# Designing a minibinder against an Hsp20 family protein

The target is an Hsp20 family protein from Thermoproteota.

Target sequence: MAFYDIFETLKRELERIRRRIEEELERAILASERLGWSPEGFLEPLYQLYEYPDRYVILVDLAGADTATLDVKVVGDKLVLESRLSREVRYSDIYGTVAGRDVRFHSYRHVLPLPPDADPQNMRVRVHRNKVVEIVIPKK

Starting minibinder: MTEIEKFLADLKEMLFQASDDEYDQILAETRQELIDLIDDAMEDPNYSKDEFMVEFLKNVKKKIKKGDDLGLLVNIIIRPVLL

This is the structural model for those sequences.
């Protein structure tokens, strides 16, 4: 039931993305914040932020990552997360070739603005077996 | 915000809140369901006439059958839908 709704939505969004790529006719605007990946081969992972009275919890889905390469740091007021994929994936293996261009997805990368009351100095990171990464940031 | 974004957010939350075994079960159910949907779509004239959609469907099915990267495959293809 729910999968039929997802599939129809995916079809329409892929049609929209395909038209956008073709309309550019240039080197692919294959990735942007809107598309969730970049021409340099970075993927934006799915994440959820949960607020509790004393802390924030960020769950990040790093399926396919080599989490031994996980790097989580704070730069200014932003959390920066990066991890390499265990195996690179070519854009063309999924979407086909567009204008003879291809992208090799090789890493996850995400930059997340932190709430002003977050205390990143006491941040803790845990990697679960299913490659969900749990980032706990206490409140000041 | 659309019903679509809400549905995808619910899927994300289900995956994030799942135990390791539930996560694997959700992915296993998604794997077979996606294969079935793709096979049905390939027989549907509305999809089978679009060369881009047919190539995409074949490639996704091939990736689903090849391996245990379903979570990664979902992460790659679902973000364009959310945006």
């Amino acid at each position: 039931m729910a999968f039929y709704d997802i599939f129809e939505t995916l079809k329409r969004e892929l049609e929209r993305i395909r038209r956008r790529i073709e309309e550019e006719l240039e080197r692919a605007i294959l990735a942007s914040e809107r598309l969730g990946w970049s021409p340099e081969g970075f993927l934006e992972p799915l994440y959820q932020l949960y607020e509790y009275p004393d802390r924030y919890v960020i769950l990040v889905d790093l399926a396919g990552a080599d989490t031994a390469t996980l790097d989580v740091k704070v730069v200014g007021d932003k959390l920066v997360l990066e991890s390499r994929l265990s195996r690179e994936v070519r854009y063309s293996d999924i979407y086909g070739t567009v204008a003879g261009r291809d992208v090799r997805f090789h890493s996850y990368r995400h930059v997340l603005p932190l709430p002003p009351d977050a205390d990143p100095q006491n941040m803790r990171v845990r990697v679960h077996r299913n490659k969900v990464v749990e980032i706990v940031i206490p409140k000041k | 915000m659309t019903e679509i974004e809400k549905f995808l957010a619910d899927l994300k939350e289900m995956l994030f809140q799942a135990s390791d075994d539930e996560y694997d079960q959700i992915l296993a159910e998604t794997r077979q369901e996606l294969i079935d949907l793709i096979d049905d779509a390939m027989e549907d004239p509305n999809y089978s006439k679009d060369e881009f959609m047919v190539e995409f469907l074949k490639n996704v099915k091939k990736k689903i059958k090849k391996g245990d990267d379903l979570g990664l495959l979902v992460n790659i293809i679902i973000r364009p839908v959310l945006l």

All structures and binding effects here are computed, and only experiments could confirm them.

## Round 1: N59K

We begin in the binder's third helix with N59K. The asparagine rests against target D93 and I94 and hydrogen-bonds to the I94 backbone.

The mutation is predicted to impair binding, so the starting design remains our reference, the best so far. The variant cannot be placed reliably on the target. Perhaps lysine's single amino group is a poor substitute for the amide at this backbone site.

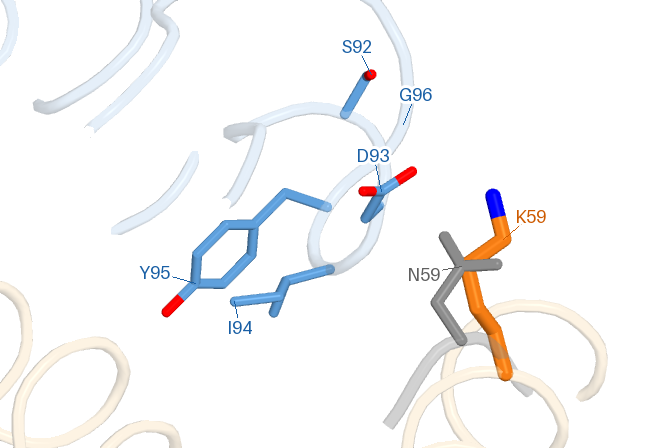
Binder mutation N59K near target S92 to G96, with the old side chain in gray, the new one in orange and target residues in blue. Here and below, any dashes link polar atoms that lie close in one sampled model; the text goes by what most predictions agree on, which may be fewer bonds.

## Round 2: I4T/I76M/I78T/V81K

Next, I4T/I76M/I78T/V81K. Binder I4 touches target T9, I78 touches L46, and I76 sits among L43, V89, I94 and F105. V81 has no regular partner.

Predicted affinity falls sharply, and no convincing complex emerges. Trading nonpolar side chains for polar ones may be costly, but we cannot single out any one mutation.

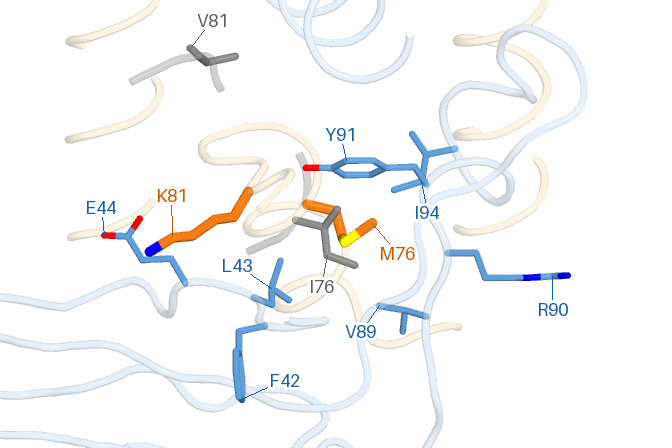
I76M and V81K, with target F42, L43, E44, V89, R90, Y91 and I94.

## Round 3: L72A

L72A shortens a leucine in the binder's fourth helix that lies against target G64 and L85.

This is predicted to be strongly deleterious. The binding mode becomes uncertain, plausibly because alanine leaves a gap in the nonpolar packing, at the interface or within the binder.

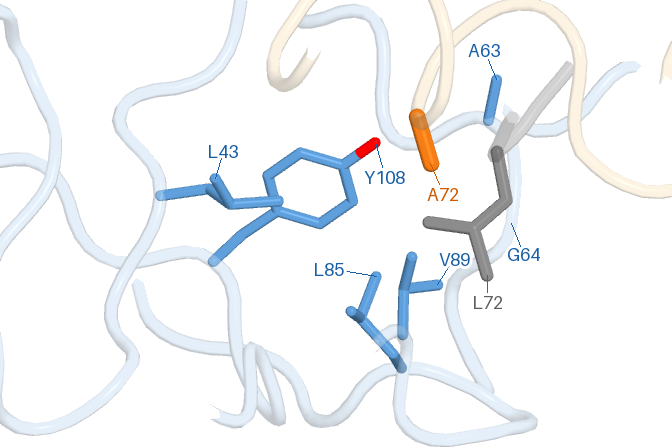
L72A beside target L43, A63, G64, L85, V89 and Y108.

## Round 4: F16L

Now to the first helix, with F16L. The binder's ring covers target L46, Y47, Q48, L59, V60, D61 and V132, mostly strand residues.

The swap is predicted to be neutral, and the reference stands. Leucine still reaches target Y47, L59, V60 and D61, while binder Q17 gains a hydrogen bond to target Y50. A smaller hydrophobic side chain seems adequate here.

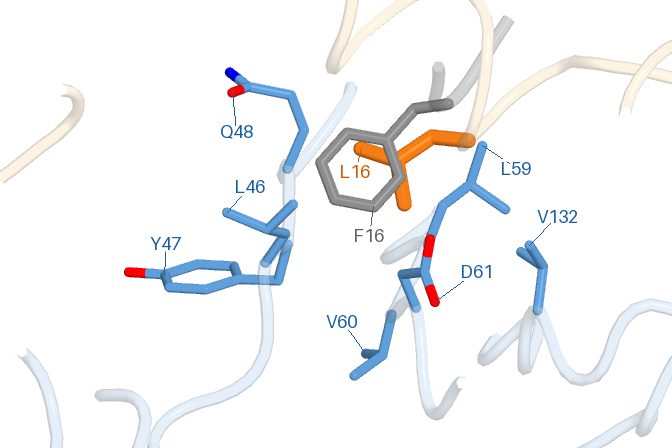
F16L with target L46, Y47, Q48, L59, V60, D61 and V132.

## Round 5: L82M

Near the binder's C-terminus, L82M replaces a leucine that touches target L46.

It is predicted to be harmless, though it offers no gain and is not kept. Methionine finds no lasting partner, and binder F16 and L73 lose touch with target L46 and I94, respectively. These particular contacts appear dispensable.

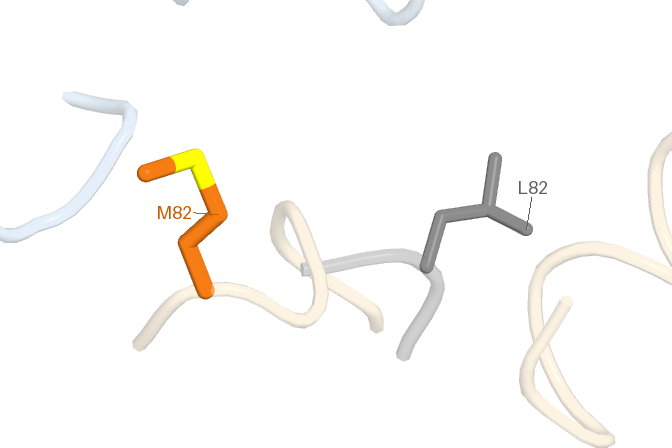
L82M, with the old binder overlaid on the new pose and no target residue near enough to draw.

## Round 6: E13A

E13A removes a glutamate in the binder's first helix that only grazes target Q48 and Y50.

Predicted affinity holds about level, and we keep the reference. Alanine makes no consistent contact, which suggests the glutamate contributes little.

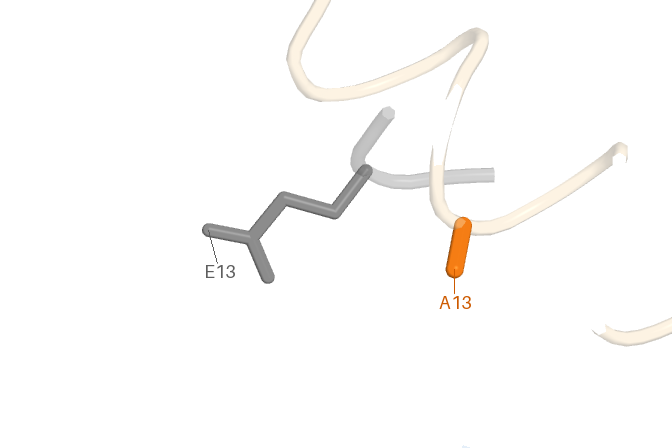
E13A, with the old binder overlaid on the new pose and no target residue in range.

## Round 7: F16Q

With F16Q, a polar amide replaces the binder ring that spans target L46 to Q48, L59 to D61, and V132.

The mutation is predicted to destabilize the complex. Glutamine merely brushes target N130, and the binder shifts. New contacts form, including a salt bridge from binder E3 to target R12, but others go, including the hydrogen bond from binder N75 to the target's D61 side chain. Since leucine is tolerated, the site probably needs hydrophobicity more than aromaticity.

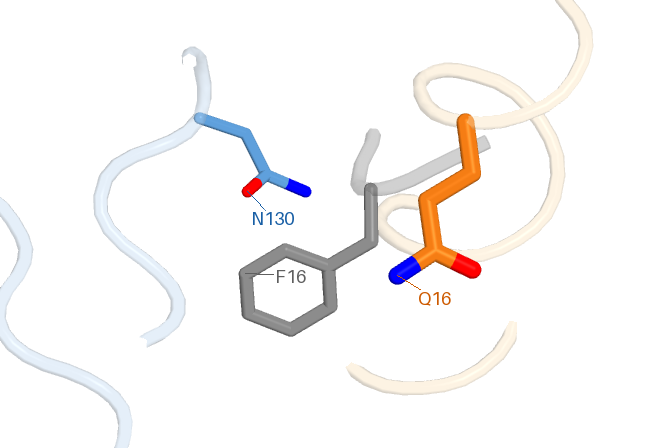
F16Q and target N130, with the old binder overlaid on the new pose.

## Round 8: D20E/M53V/L57R/R79N

D20E/M53V/L57R/R79N spans three binder helices. D20 forms a salt bridge with target R129, while M53 and L57 touch target K11 and F7, respectively. R79 pairs with target E44 and leans on L46.

Together they are predicted to be harmful, and the variant has no dependable placement. Losing the E44 salt bridge or putting a charge beside target F7 could matter, but these effects are not separated.

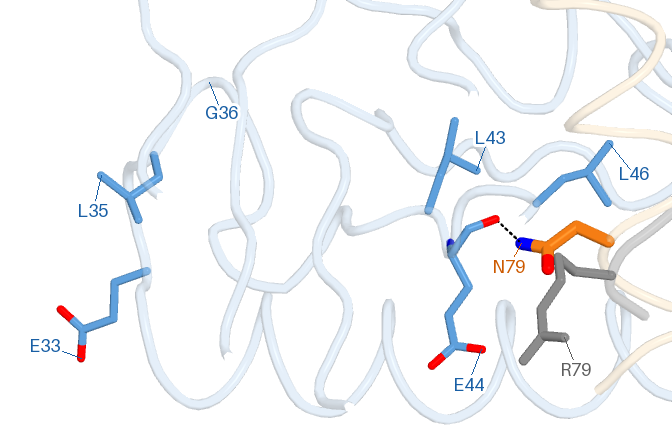
R79N with target E33, L35, G36, L43, E44 and L46.

## Round 9: I77R

I77R changes an isoleucine in the binder's fourth helix that makes only glancing contact with target I94 and Y95.

It is predicted to impair binding severely, with no well-defined complex. Such light contacts do not explain the loss, though a charge may be hard to accommodate in nonpolar surroundings.

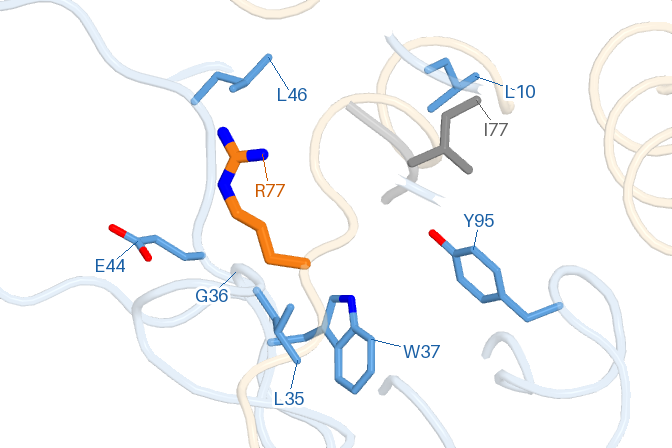
I77R overlaid on the earlier pose, near target L10, L35, G36, W37, E44, L46 and Y95.

## Round 10: N59R

N59R returns to the binder asparagine that touches target D93 and I94 and bonds to the I94 backbone.

This mutation is predicted to be beneficial, and it becomes the reference. Arginine hydrogen-bonds to the backbone of target S92 and lies along I94 and Y95. The binder shifts, bringing its Y23 against target D61 and V132. Binder K12 trades contact with target L46 for a hydrogen bond to Q48, and binder L72 leaves target G64 and L85.

Given the lysine result, positive charge alone is an unlikely explanation. Arginine's reach and broad hydrogen-bonding group may be what counts.

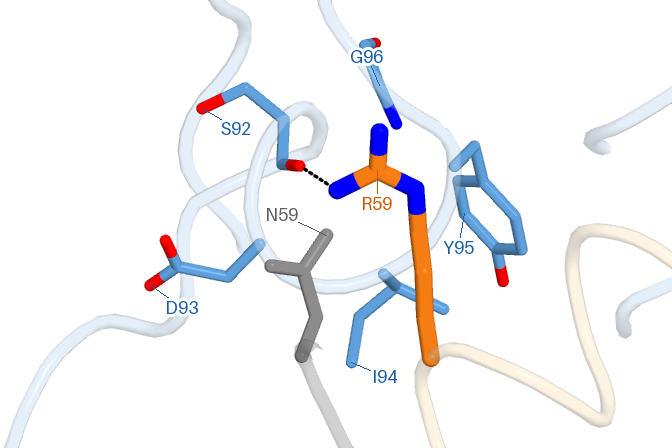
N59R alongside target S92, D93, I94, Y95 and G96.

## Round 11: N75R

On this new reference we try N75R. In the binder's fourth helix, N75 hydrogen-bonds to target D61 and the L46 backbone, and touches L46 and Y108.

Predicted affinity drops steeply, and the binder's position is unresolved. In this setting, the much longer arginine may not fit where the compact amide makes its bonds.

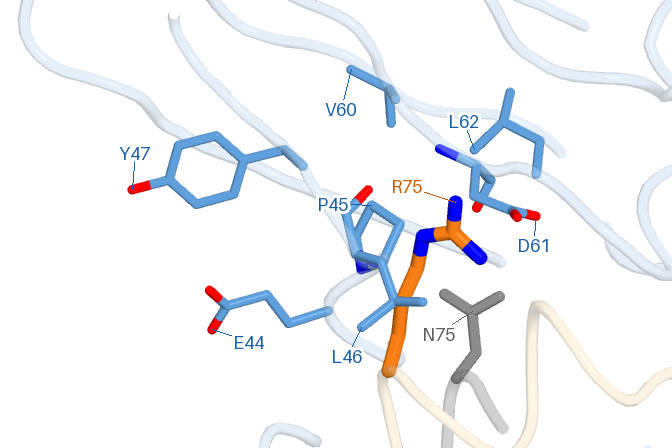
N75R overlaid on the earlier pose, with target E44 to Y47 and V60 to L62.

## Round 12: M53A/R59L/N75S/L83Q

Consider M53A/R59L/N75S/L83Q. Binder M53 skims target R34, and L83 has no regular partner. R59 bonds to the target's S92 backbone and touches I94 and Y95, while N75 bonds to D61 and the L46 backbone.

The combination is predicted to be very harmful. The binder shifts, and all the new side chains make only faint contact. Binder D20 also loses its bond to the target's R129 backbone, and F56 and P80 leave target I94 and L35. The missing hydrogen bonds at binder positions 59 and 75 are plausible causes, though neither is isolated.

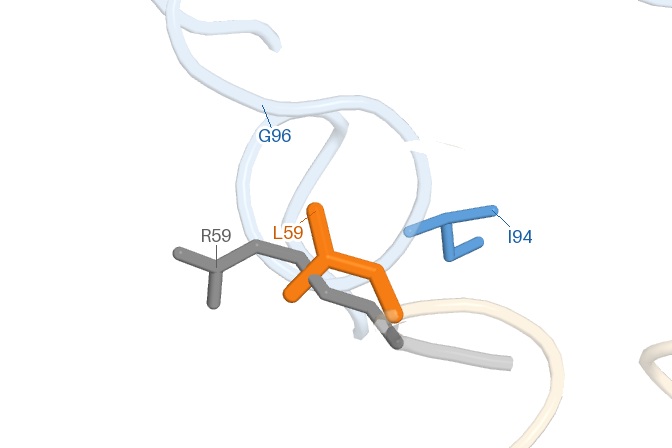
R59L with target I94 and G96, the old binder overlaid on the new pose.

## Round 13: A18W

A18W puts tryptophan in the loop after the binder's first helix, where alanine lightly touches target N130.

It is predicted to destabilize the complex greatly. The binder adopts a different pose, in which tryptophan has no stable partner. The original arrangement may lack room for so large a ring.

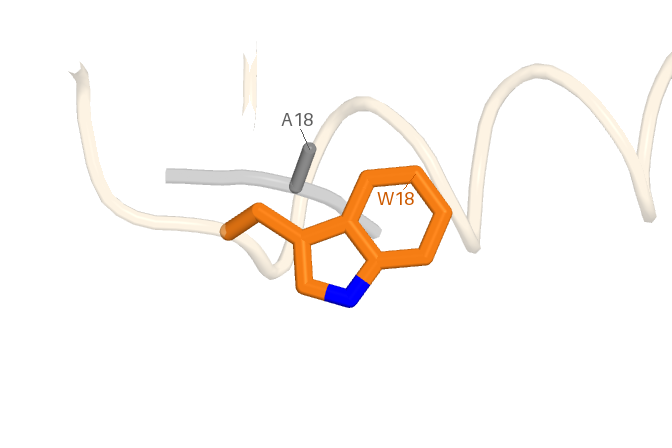
A18W, with the old binder overlaid on the new pose and no target residue close enough to show.

## Round 14: A18G

A18G instead strips the methyl group from that binder alanine at the edge of target N130.

This too is predicted to be strongly deleterious. Glycine has no lasting contact, and the binder shifts. Its D69 and L72 meet target G64, and L72 regains L85, but binder F16 loses target L46 and Y47, and K12 loses its bond to Q48. Alanine may suit this loop by being small without glycine's flexibility.

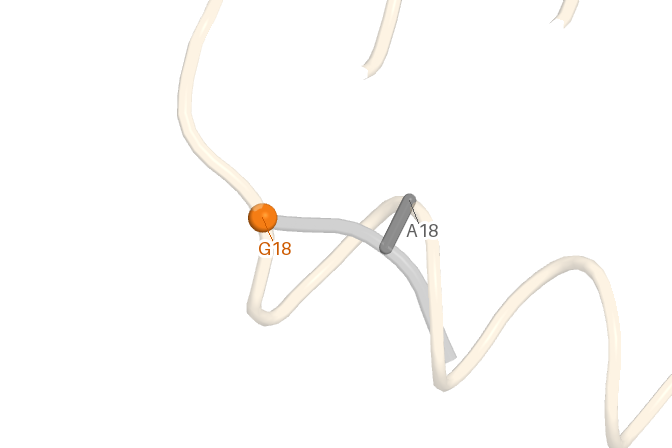
A18G, with the old binder overlaid on the new pose and no nearby target residue to draw.

## Round 15: R79L

R79L replaces the binder arginine that forms a salt bridge with target E44 and rests against L35 and G36.

Predicted affinity falls. Leucine touches target L46 instead, and binder P80 loses target L35, while K12 settles against target Q48. The added nonpolar contact apparently cannot make up for the charge pair.

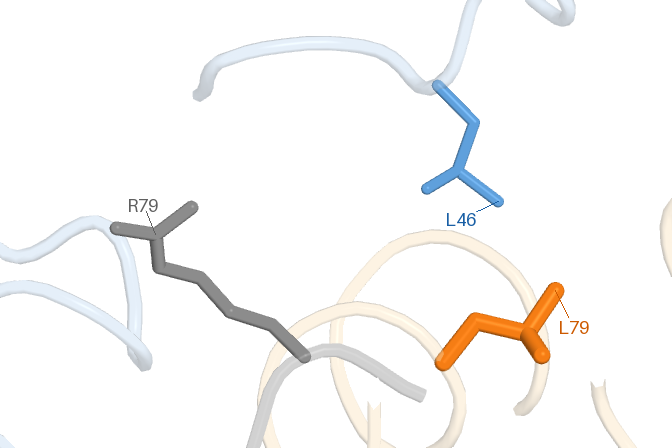
R79L and target L46, with the old binder overlaid on the new pose.

## Round 16: E13D/N75R/I76F/P80K

Now E13D/N75R/I76F/P80K. Binder E13 has no consistent contact, N75 bonds to target D61 and the L46 backbone, I76 touches target I94, and P80 touches target L35.

The set is predicted to improve binding greatly, and all four mutations join the reference. Binder D13 hydrogen-bonds to target Q48, while K12 loses that bond. Binder R75 bonds to the backbones of target L35, G36 and E44 and lies against L43 and L46. F76 nestles among target L43, V89, I94, Y95 and F105. K80 keeps the L35 contact, though near the like charge of target R34. Binder R59 leaves target I94 and Y95 but retains its S92 bond.

Remember that N75R alone is predicted to be very harmful, so its effect seems to depend on its companions. Replacing proline may reshape the helix and redirect the arginine, while phenylalanine may fill the hydrophobic patch better. No single mutation can take the credit.

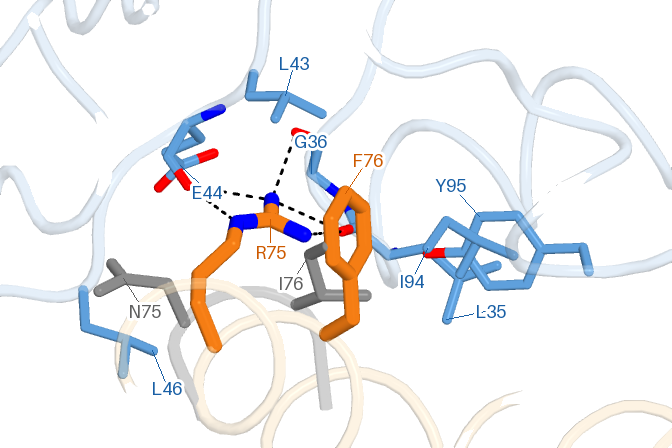
N75R and I76F with target L35, G36, L43, E44, L46, I94 and Y95.

## Round 17: F16K/Y23S/R59L/K80I

In F16K/Y23S/R59L/K80I, the ring being replaced at binder position 16 covers target L46 to Q48 and L59 to D61. Binder Y23 bonds to target D61 and touches N130 and V132, R59 bonds to the S92 backbone and touches G96, and K80 sits by R34 and L35.

The mutations are predicted to destabilize the complex badly, and no trustworthy pose results. A charge on the nonpolar strand patch and the removal of hydrogen-bonding groups could both contribute.

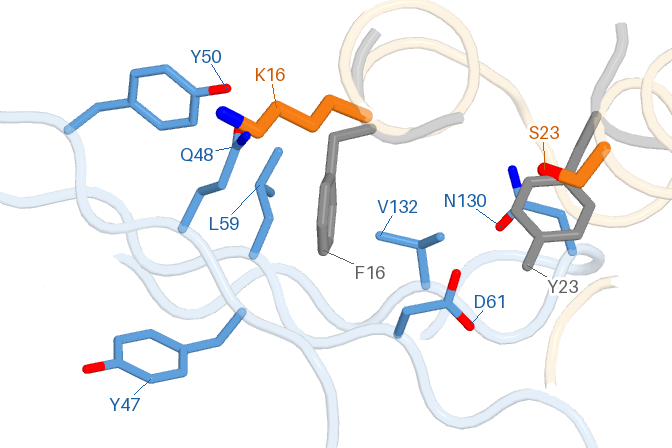
F16K and Y23S overlaid on the earlier pose, with target Y47, Q48, Y50, L59, D61, N130 and V132.

## Round 18: F16Q

We try F16Q on the current reference, where the binder's ring still covers target L46 to Q48 and L59 to D61.

The mutation is predicted to impair binding severely, leaving the binder without a reliable position. As in round 7, a polar amide seems unable to replace the hydrophobic contact.

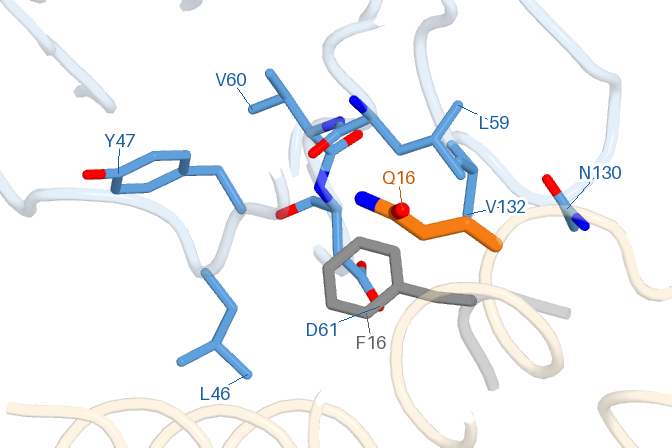
F16Q overlaid on the earlier pose, with target L46, Y47, L59, V60, D61, N130 and V132.

## What this target wants

The best design comes from round 16 and carries E13D/N59R/N75R/I76F/P80K. Its modelled interface is well defined, and it is predicted to bind far better than the starting design.

Final minibinder: MTEIEKFLADLKDMLFQASDDEYDQILAETRQELIDLIDDAMEDPNYSKDEFMVEFLKRVKKKIKKGDDLGLLVRFIIRKVLL

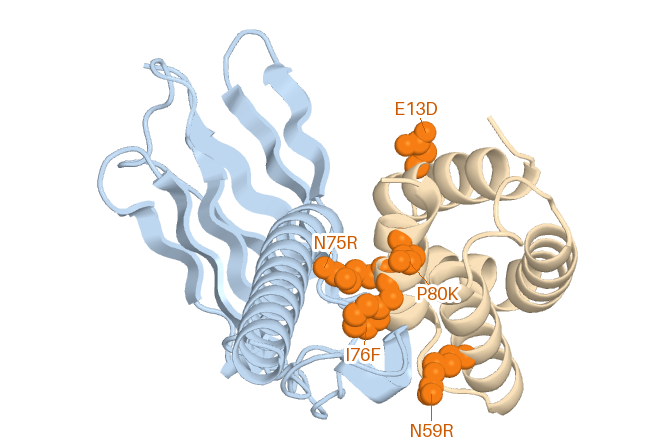
The final complex, with the target in pale blue, the binder in pale orange and side chains that differ from the start as orange spheres.

The predictions favor two hydrophobic anchors. Binder position 16 covers the target's strands around Y47, L59 and V60, with phenylalanine or, at least in the starting design, leucine. Binder F76 occupies the patch of target L43, V89, I94, Y95 and F105, flanked by binder F56 on I94 and Y95 and binder I78 on L46.

Around these anchors, they favor specific polar contacts. Binder R59 bonds to the target's S92 backbone, and R79 pairs with target E44. Binder R75 reaches the backbones of target L35, G36 and E44, but is favored only in the company of D13, F76 and K80. Binder D20, D21 and Y23 engage target R129, N130 and D61, though none is tested alone.

In the binder, the predictions argue against polar residues at 16, lysine at 59, alanine at 72, arginine at 77 and leucine at 79. At position 18, they favor alanine over both tryptophan and glycine, even though it hardly meets the target.